# An antibody interface on an archaeal NIPSNAP domain

The surface that this antibody Fv covers is formed by several helices and the adjoining strands of a NIPSNAP domain-containing protein from unclassified Candidatus Bathyarchaeota. It mixes hydrophobic patches with charged side chains. Nothing here has been assayed: the structures and all effects on binding are model predictions.

Target sequence: MIYLVIIEKLTPQGRKDFKKVLEWQKRFDEWLMSHGATWKSVRHFVAEVGEPAYETWLEYPNYTAIDEDEERSKKFAQDPEFLELISPMGEWFQRVNSRIVKEI

Starting Fv: VH: QVQLQQSGPELVKPGVSVKISCKASGYTLTRYFMYWVKQRPGQGLEWIGWIFPKNGRTKYNEKFKGKATLTADTSSSTASMQLSSLTSEDSAVYFCARWAEGGMDYWGQGTSVTVSS VL: DIVLTQSPASLAVSLGQRATISCRASESLLSFYYNVFNWYQQKPGQPPKLLIYRADNLASGIPARFSGSGSRTDFTLTINPVEADDVATYYCQQSDFAWTTFGSGTKLEIK

In silico complex, binder last:
């Protein structure tokens, strides 16, 4: 299994609004699933100890599934519903890094 | 057909504020992000921030927090940027640009701001 | 935050030849639902103009002699053949709505 790992930092506003962030995250995941997401599962984690982090782990069967998901997502950028959906992200998150990892 | 018309050039003294307007026509202002970009003479492009006019949400480049304030008036189809406490470092051309289809597809003509003592 | 390293800073190309401009992201652009990579052209006294969006899509009204390629960290703008109208500065851009970065620019000249 391959995982796309997205690591973000909650802003002060994101921490203040954390209940809203969780409700939004559920809607975002559901929107992606309904629009052809190729991942098998998605999980979100909040750092309990250490550097503040909000992690998203997307599980894919292989690299082809990642490439297919990327290709399908290209049309989202012109969808007004998607643009409104992502509009809170700038207020709540600061991106730290991302990586693809393979289970060994 | 899509057009972003910016307000005219500003020549101002240090310490004042200026408000740059960006009037949208040919599309629905509330459907897309509006980005603001700074360009100093002979320099590259620098992102200031964006606003999503439908809900008023904004994001600023940290460098511009406290300097720039982004607003939108949907009834007049106008996005605006206020620059406060101007210094010579704020002398630049400022652009508004619509974000659609994955990029800044339409740009305003630019507004020159000159801060002189 | 992602840093874009654009090269070369300037480029002189004969008419009818191929121009290649590179841009490297400091980390892989993997948040593809909202993370995009674009190219812009700016002629003196004009606003920038979108050439290429989402790495390899030609923007409306842009001639087919412009093309984009690349993924992850390495991206390329190709102009083939170069025409006199292409004298401009070219900027790469990355955006994920949380942060937007431009490259430092590449000036294209006709030699």
């Amino acid at each position: 299994m391959i995982y796309l790992v997205i690591i973000e930092k909650l802003t002060p506003q994101g921490r203040k609004d954390f209940k809203k962030v969780l409700e939004w995250q559920k809607r975002f995941d559901e929107w992606l699933m309904s629009h052809g997401a190729t991942w098998k599962s998605v999980r979100h984690f909040v750092a309990e100890v250490g550097e503040p982090a909000y992690e998203t782990w997307l599980e894919y069967p292989n690299y082809t599934a990642i490439d297919e998901d990327e290709e399908r997502s290209k049309k989202f950028a012109q969808d007004p519903e998607f643009l409104e959906l992502i509009s809170p992200m700038g207020e709540w998150f600061q991106r730290v890094n991302s990586r693809i990892v393979k289970e060994i | 057909q899509v057009q972003l018309q910016q307000s005219g050039p500003e020549l101002v003294k240090p310490g004042v504020s200026v408000k740059i307007s960006c009037k949208a026509s040919g599309y629905t202002l509330t459907r897309y992000f509006m980005y603001w970009v700074k360009q100093r003479p002979g320099q590259g492009l620098e992102w200031i921030g964006w606003i999503f006019p439908k809900n008023g949400r904004t994001k600023y480049n940290e460098k511009f927090k406290g300097k720039a304030t982004l607003t939108a008036d949907t009834s007049s189809s106008t996005a605006s940027m206020q620059l406060s406490s101007l210094t010579s470092e704020d002398s630049a051309v400022y652009f508004c640009a619509r974000w659609a289809e994955g990029g800044m597809d339409y740009w305003g003509q630019g507004t020159s701001v000159t801060v002189s003592s | 935050d992602i840093v874009l390293t654009q090269s070369p800073a300037s480029l002189a190309v004969s008419l009818g030849q191929r121009a290649t401009i590179s841009c490297r992201a400091s980390e892989s652009l993997l948040s593809f639902y909202y993370n995009v990579f674009n190219w812009y052209q700016q002629k003196p006294g004009q606003p920038p103009k979108l050439l290429i969006y989402r790495a390899d899509n030609l923007a409306s009204g842009i001639p087919a002699r412009f093309s984009g390629s690349g993924s992850r960290t390495d991206f390329t703008l190709t102009i083939n053949p170069v025409e006199a109208d292409d004298v401009a500065t070219y900027y790469c851009q990355q955006s994920d709505f949380a942060w937007t970065t431009f490259g430092s620019g590449t000036k294209l000249e006709i030699k």

Residues are numbered sequentially along each chain, without an antibody numbering scheme. At the outset, the heavy chain lies mainly along the target's helical stretch from P80 to E91. The light chain covers the helix around target D69 and S73 and reaches the strands at target L4 and R95 to I100. Each mutant is made from, and compared with, the best design so far, called the incumbent.

## Light-chain loops between helices and strands

Light Y33->Q, in CDR-L1, is predicted to destabilize the complex. The tyrosine rests against target L32, D69, S73 and F76 and hydrogen-bonds to target W39 and D69, whereas glutamine retains only the L32 contact. The site probably needs a broad ring to fill it and to hold a polar tip in position.

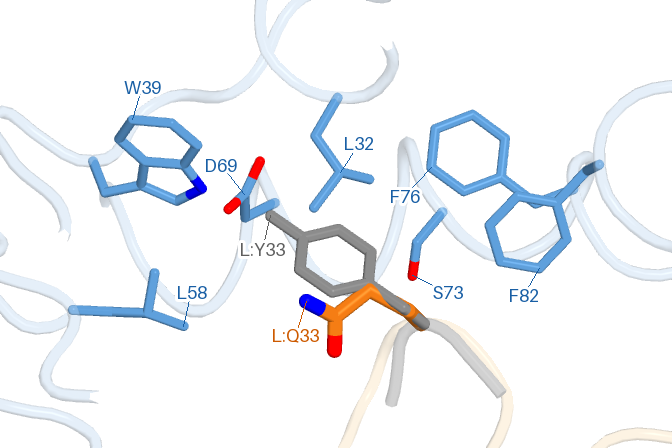
Light Y33->Q, with the old side chain in gray, the new one in orange, and target residues including L32, W39, D69, S73 and F76 in blue. Each close-up shows one of several predicted models, with close polar atoms joined by dashes; the description keeps to bonds found in a majority of the models.

In the same loop, light L30->V is predicted to be harmless but brings no gain, so leucine stays. Leucine spans target L4, S98, R99 and I100, while the shorter valine reaches only S98. Elsewhere, light I2 meets target R95, and light R72 loses its salt bridge to target D67. The contacts do not explain why these losses cost so little.

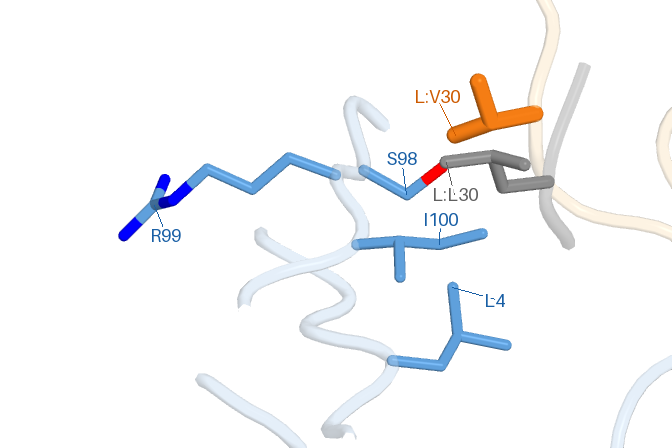
Light L30->V beside target L4, S98, R99 and I100.

The CDR-L3 substitution light D96->E is predicted to be neutral and is not kept. Aspartate only grazes target R95, whereas the longer glutamate lies against it and forms a salt bridge. Light F97 also gains target M89, but the bridge between light R72 and target D67 disappears, so gains and losses may cancel.

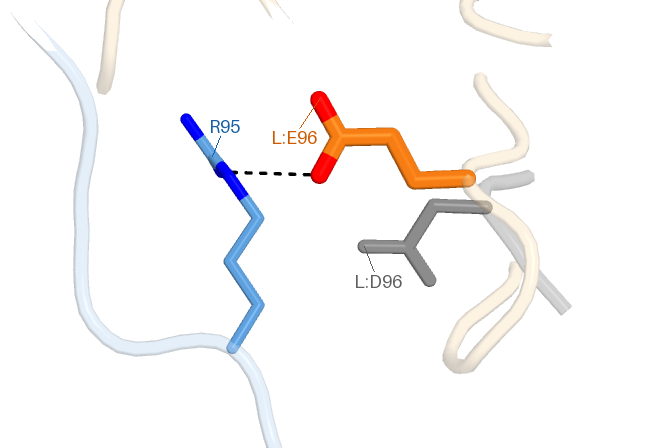
Light D96->E beside target R95.

## The second CDR of each chain

Heavy F52->L, in CDR-H2, is predicted to be harmful, and the incumbent stands. Phenylalanine covers target L83, E84 and S87 on the side of a helix. The leucine mutant cannot be placed reliably, so its contacts are unknown. A flat ring may suit this surface better than a branched aliphatic group does.

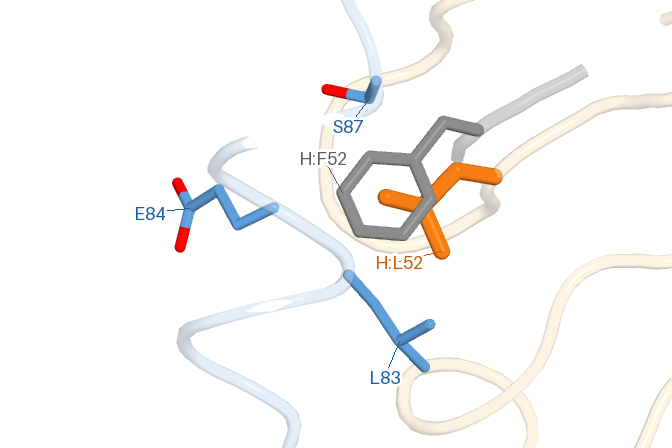
Heavy F52->L with target L83, E84 and S87.

Light N57->S, in CDR-L2, is predicted to stabilize the complex, and this mutant becomes the incumbent. Asparagine only brushes target K74, and serine has no persistent contact with the target. Elsewhere, light F32 gains target L4 while heavy W50 loses target G90. These changes offer no clear explanation, although an indirect adjustment of the loops is possible.

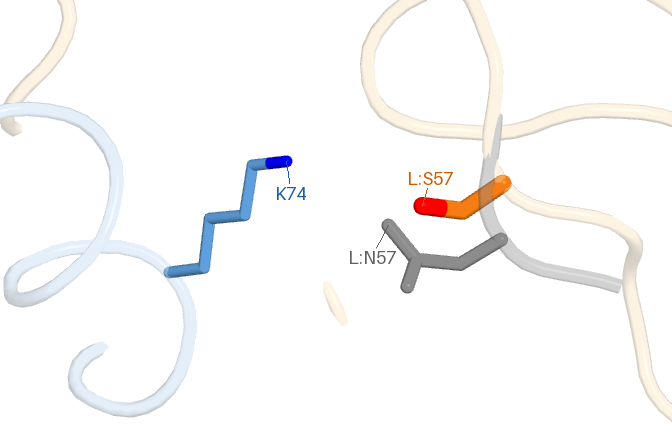
Light N57->S near target K74.

## The strand surface

Light A98->L, in CDR-L3, is predicted to stabilize the complex greatly and joins light S57 in the incumbent. Alanine scarcely reaches target F93, but leucine settles among target E8, M89, F93 and R95. It probably fills a vacant hydrophobic space where helix meets strand, bordered by the carbon stems of the charged residues. In addition, heavy W50 regains target G90 and heavy K59 hydrogen-bonds to the backbone of target F93, while light S28 loses its backbone hydrogen bond to target R95.

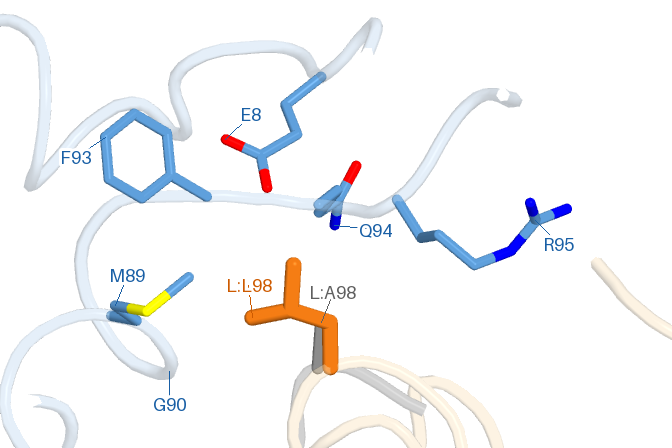
Light A98->L among target residues including E8, M89, F93 and R95.

For light S31->D, in CDR-L1, the prediction is essentially unchanged, and serine is retained. Serine sits at the limit of contact with target I6 and S98, and aspartate presses more closely on I6. A carboxylate presumably gains little from a hydrocarbon neighbour.

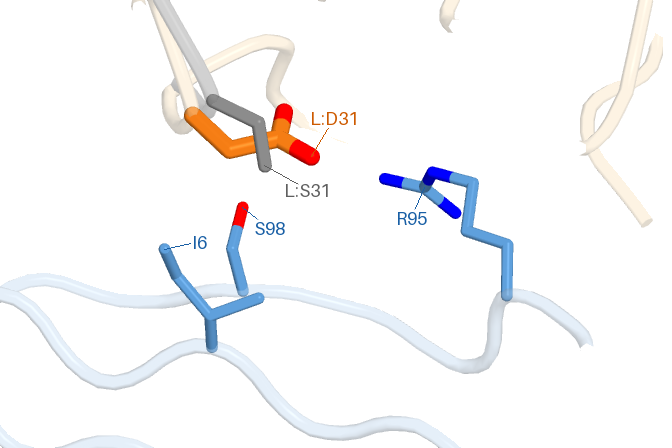
Light S31->D near target I6, R95 and S98.

## Charged side chains along the helices

Heavy E101->N, in CDR-H3, is predicted to be harmless, without displacing the incumbent. Glutamate makes only glancing contact with target A77 and Q78, while asparagine rests on Q78. The negative charge appears dispensable here.

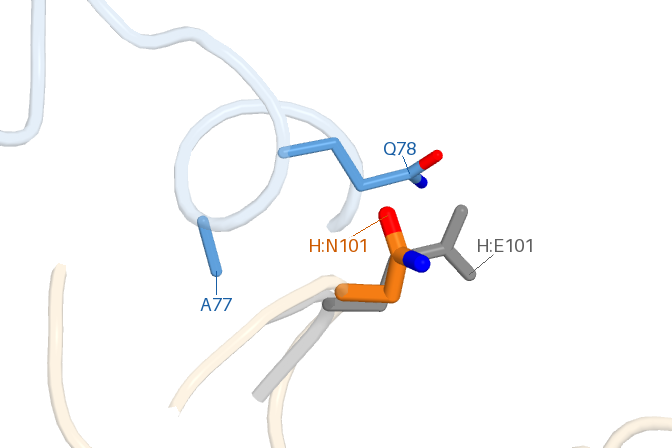
Heavy E101->N beside target A77 and Q78.

In CDR-L2, light R54->V is predicted neither to stabilize nor to destabilize the complex, so arginine remains. Arginine lies along target K74 and hydrogen-bonds to its backbone. Valine preserves the contact without the bond, and heavy W50 parts from target S87. The hydrogen bond may be worth little because water can replace it.

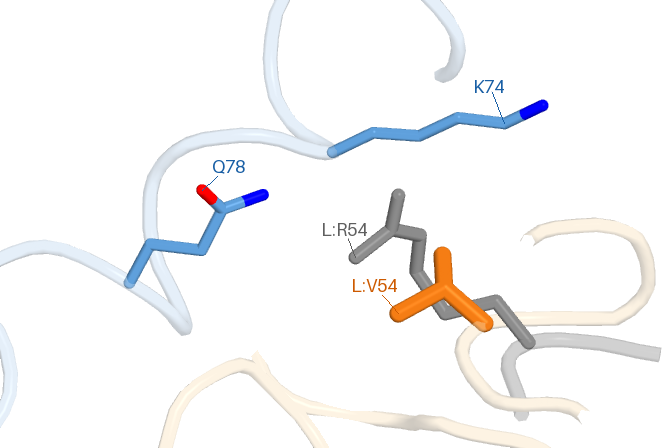
Light R54->V with target K74 and Q78.

Light R54->T is likewise predicted to be harmless and is not adopted. Threonine lacks arginine's hydrogen bond and hardly reaches target K74. Together with the valine mutant, this suggests that even close contact at this position contributes little.

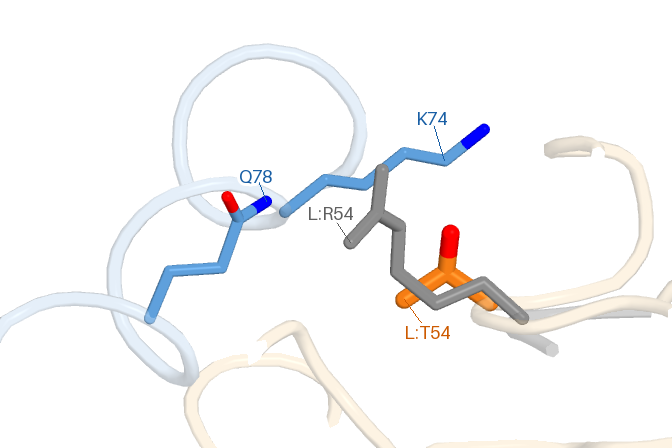
Light R54->T with target K74 and Q78.

Heavy R57->Y, in CDR-H2, is predicted to be helpful and is carried forward. Arginine contacts target S87 and P88 and forms a salt bridge with target E91. Tyrosine gives up the charge pairing but lies across S87, P88 and E91, and heavy W99 gains target A77. A rigid ring against proline and its neighbours plausibly offers more than a flexible, solvated ion pair.

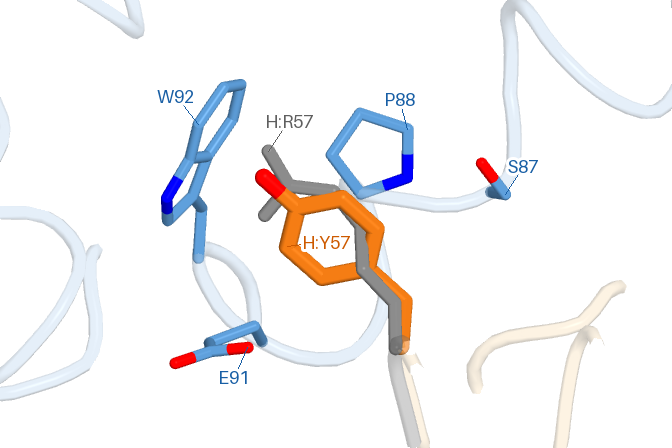
Heavy R57->Y with target S87, P88, E91 and W92.

The CDR-H1 substitution heavy R31->K is predicted to be neutral and leaves the incumbent in place. Arginine skims target P80 and L83, while lysine sits more firmly on P80. With the charge conserved, this small rearrangement seems to matter little.

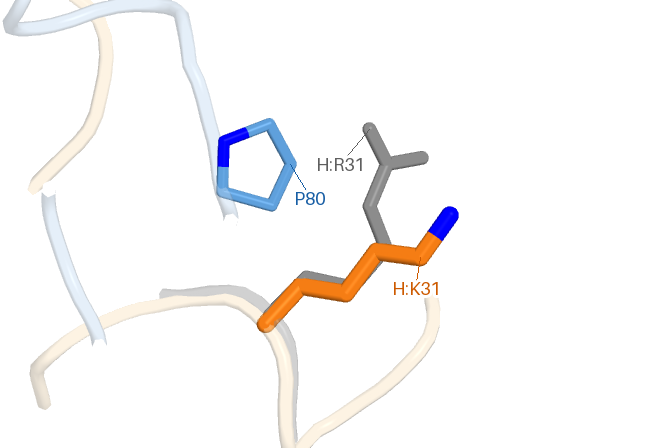
Heavy R31->K beside target P80.

## Aromatic side chains around target L83 and I86

Light F97->Y, in CDR-L3, is predicted to destabilize the complex severely and is discarded. Phenylalanine rests on target I86. Tyrosine instead contacts target E8, M89 and F93 and hydrogen-bonds to E8. Its neighbour, light L98, loses those same residues and shifts to I86, while light F32 gains target S73. The hydroxyl seems to draw the ring into the space that leucine filled, showing how a new hydrogen bond can come at the cost of a better hydrophobic fit.

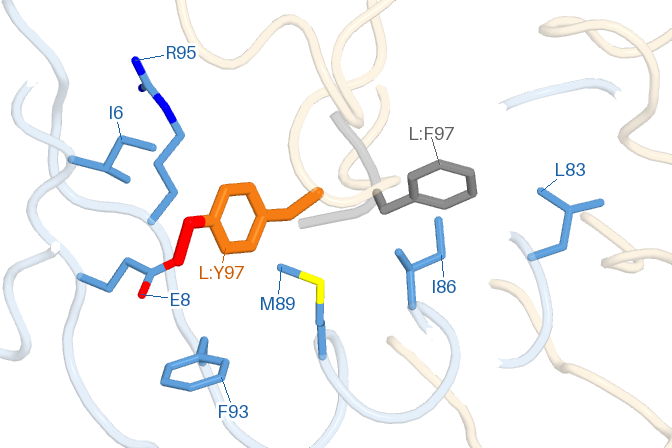
Light F97->Y among target residues including E8, I86, M89 and F93.

In CDR-H2, heavy F52->Y is predicted to be harmless, with no advantage that would carry it forward. Tyrosine covers target L83, E84 and S87 just as phenylalanine does. Set beside the leucine mutant, this suggests that the position needs the ring and is indifferent to the hydroxyl.

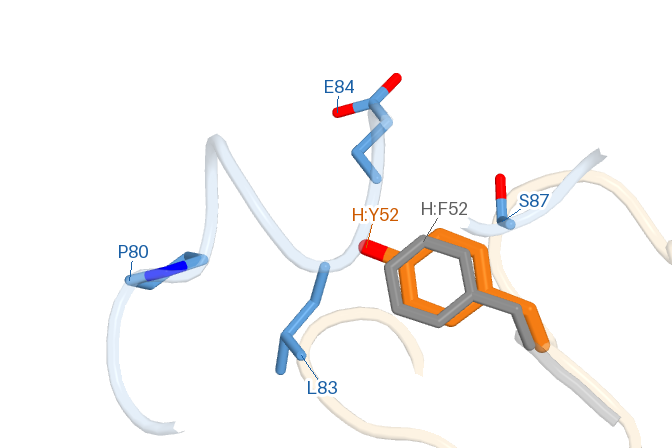
Heavy F52->Y with target P80, L83, E84 and S87.

Heavy Y32->F, in CDR-H1, leaves predicted stability about the same, and the incumbent is retained. Tyrosine is by now only marginally in touch with target L83, and phenylalanine makes no lasting contact. Heavy E62 gains a hydrogen bond to target Q94, while heavy W99 loses target A77 and light L98 loses target E8. These distant changes may offset one another.

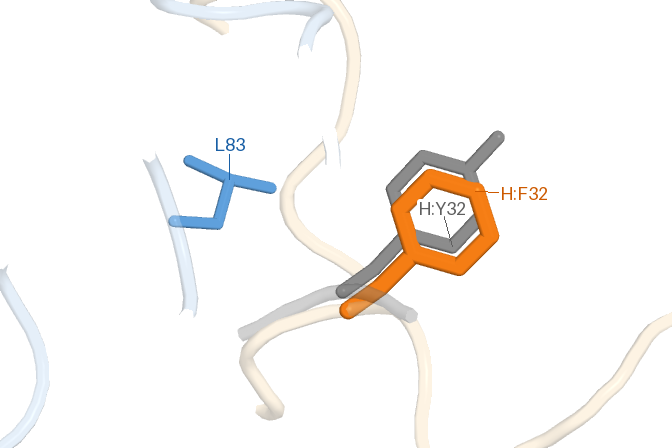
Heavy Y32->F near target L83.

## The interface as a whole

The best design combines light N57->S, light A98->L and heavy R57->Y. It is predicted to form a far more stable complex than the starting Fv, and its interface is modelled with confidence.

Final Fv: VH: QVQLQQSGPELVKPGVSVKISCKASGYTLTRYFMYWVKQRPGQGLEWIGWIFPKNGYTKYNEKFKGKATLTADTSSSTASMQLSSLTSEDSAVYFCARWAEGGMDYWGQGTSVTVSS VL: DIVLTQSPASLAVSLGQRATISCRASESLLSFYYNVFNWYQQKPGQPPKLLIYRADSLASGIPARFSGSGSRTDFTLTINPVEADDVATYYCQQSDFLWTTFGSGTKLEIK

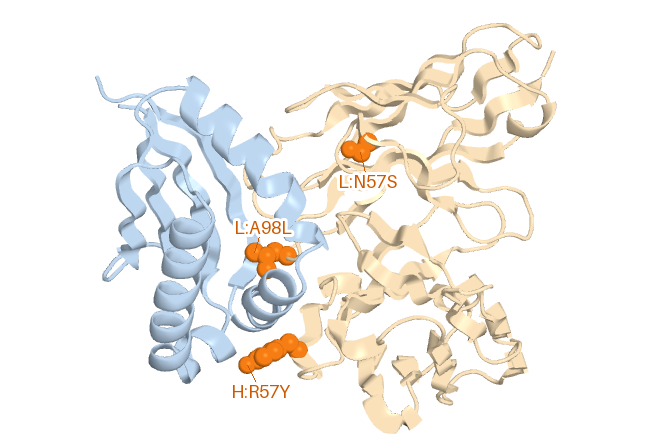
The final complex, with the target in pale blue, the binder in pale orange, and the side chains that differ from the start as orange spheres.

The predictions favor a binder that fits hydrophobic and aromatic side chains closely to this target. Where helix meets strand, they favor leucine at light 98 against target M89 and F93, with phenylalanine at light 97 on target I86. Along the helices, they favor tyrosine at light 33, phenylalanine or tyrosine at heavy 52, and tyrosine at heavy 57. Serine is preferred to asparagine at light 57, for reasons that remain unclear.

Salt bridges from heavy K54 to target E84 and from light E27 to target R95 persist in the model, although their worth is untested. The substitutions tried at light 30, 31, 54 and 96 and at heavy 31, 32 and 101 make little predicted difference. The changes to avoid, according to the predictions, are removing the ring at light 33 or heavy 52 and adding a hydroxyl at light 97, where it appears to displace the neighbouring leucine.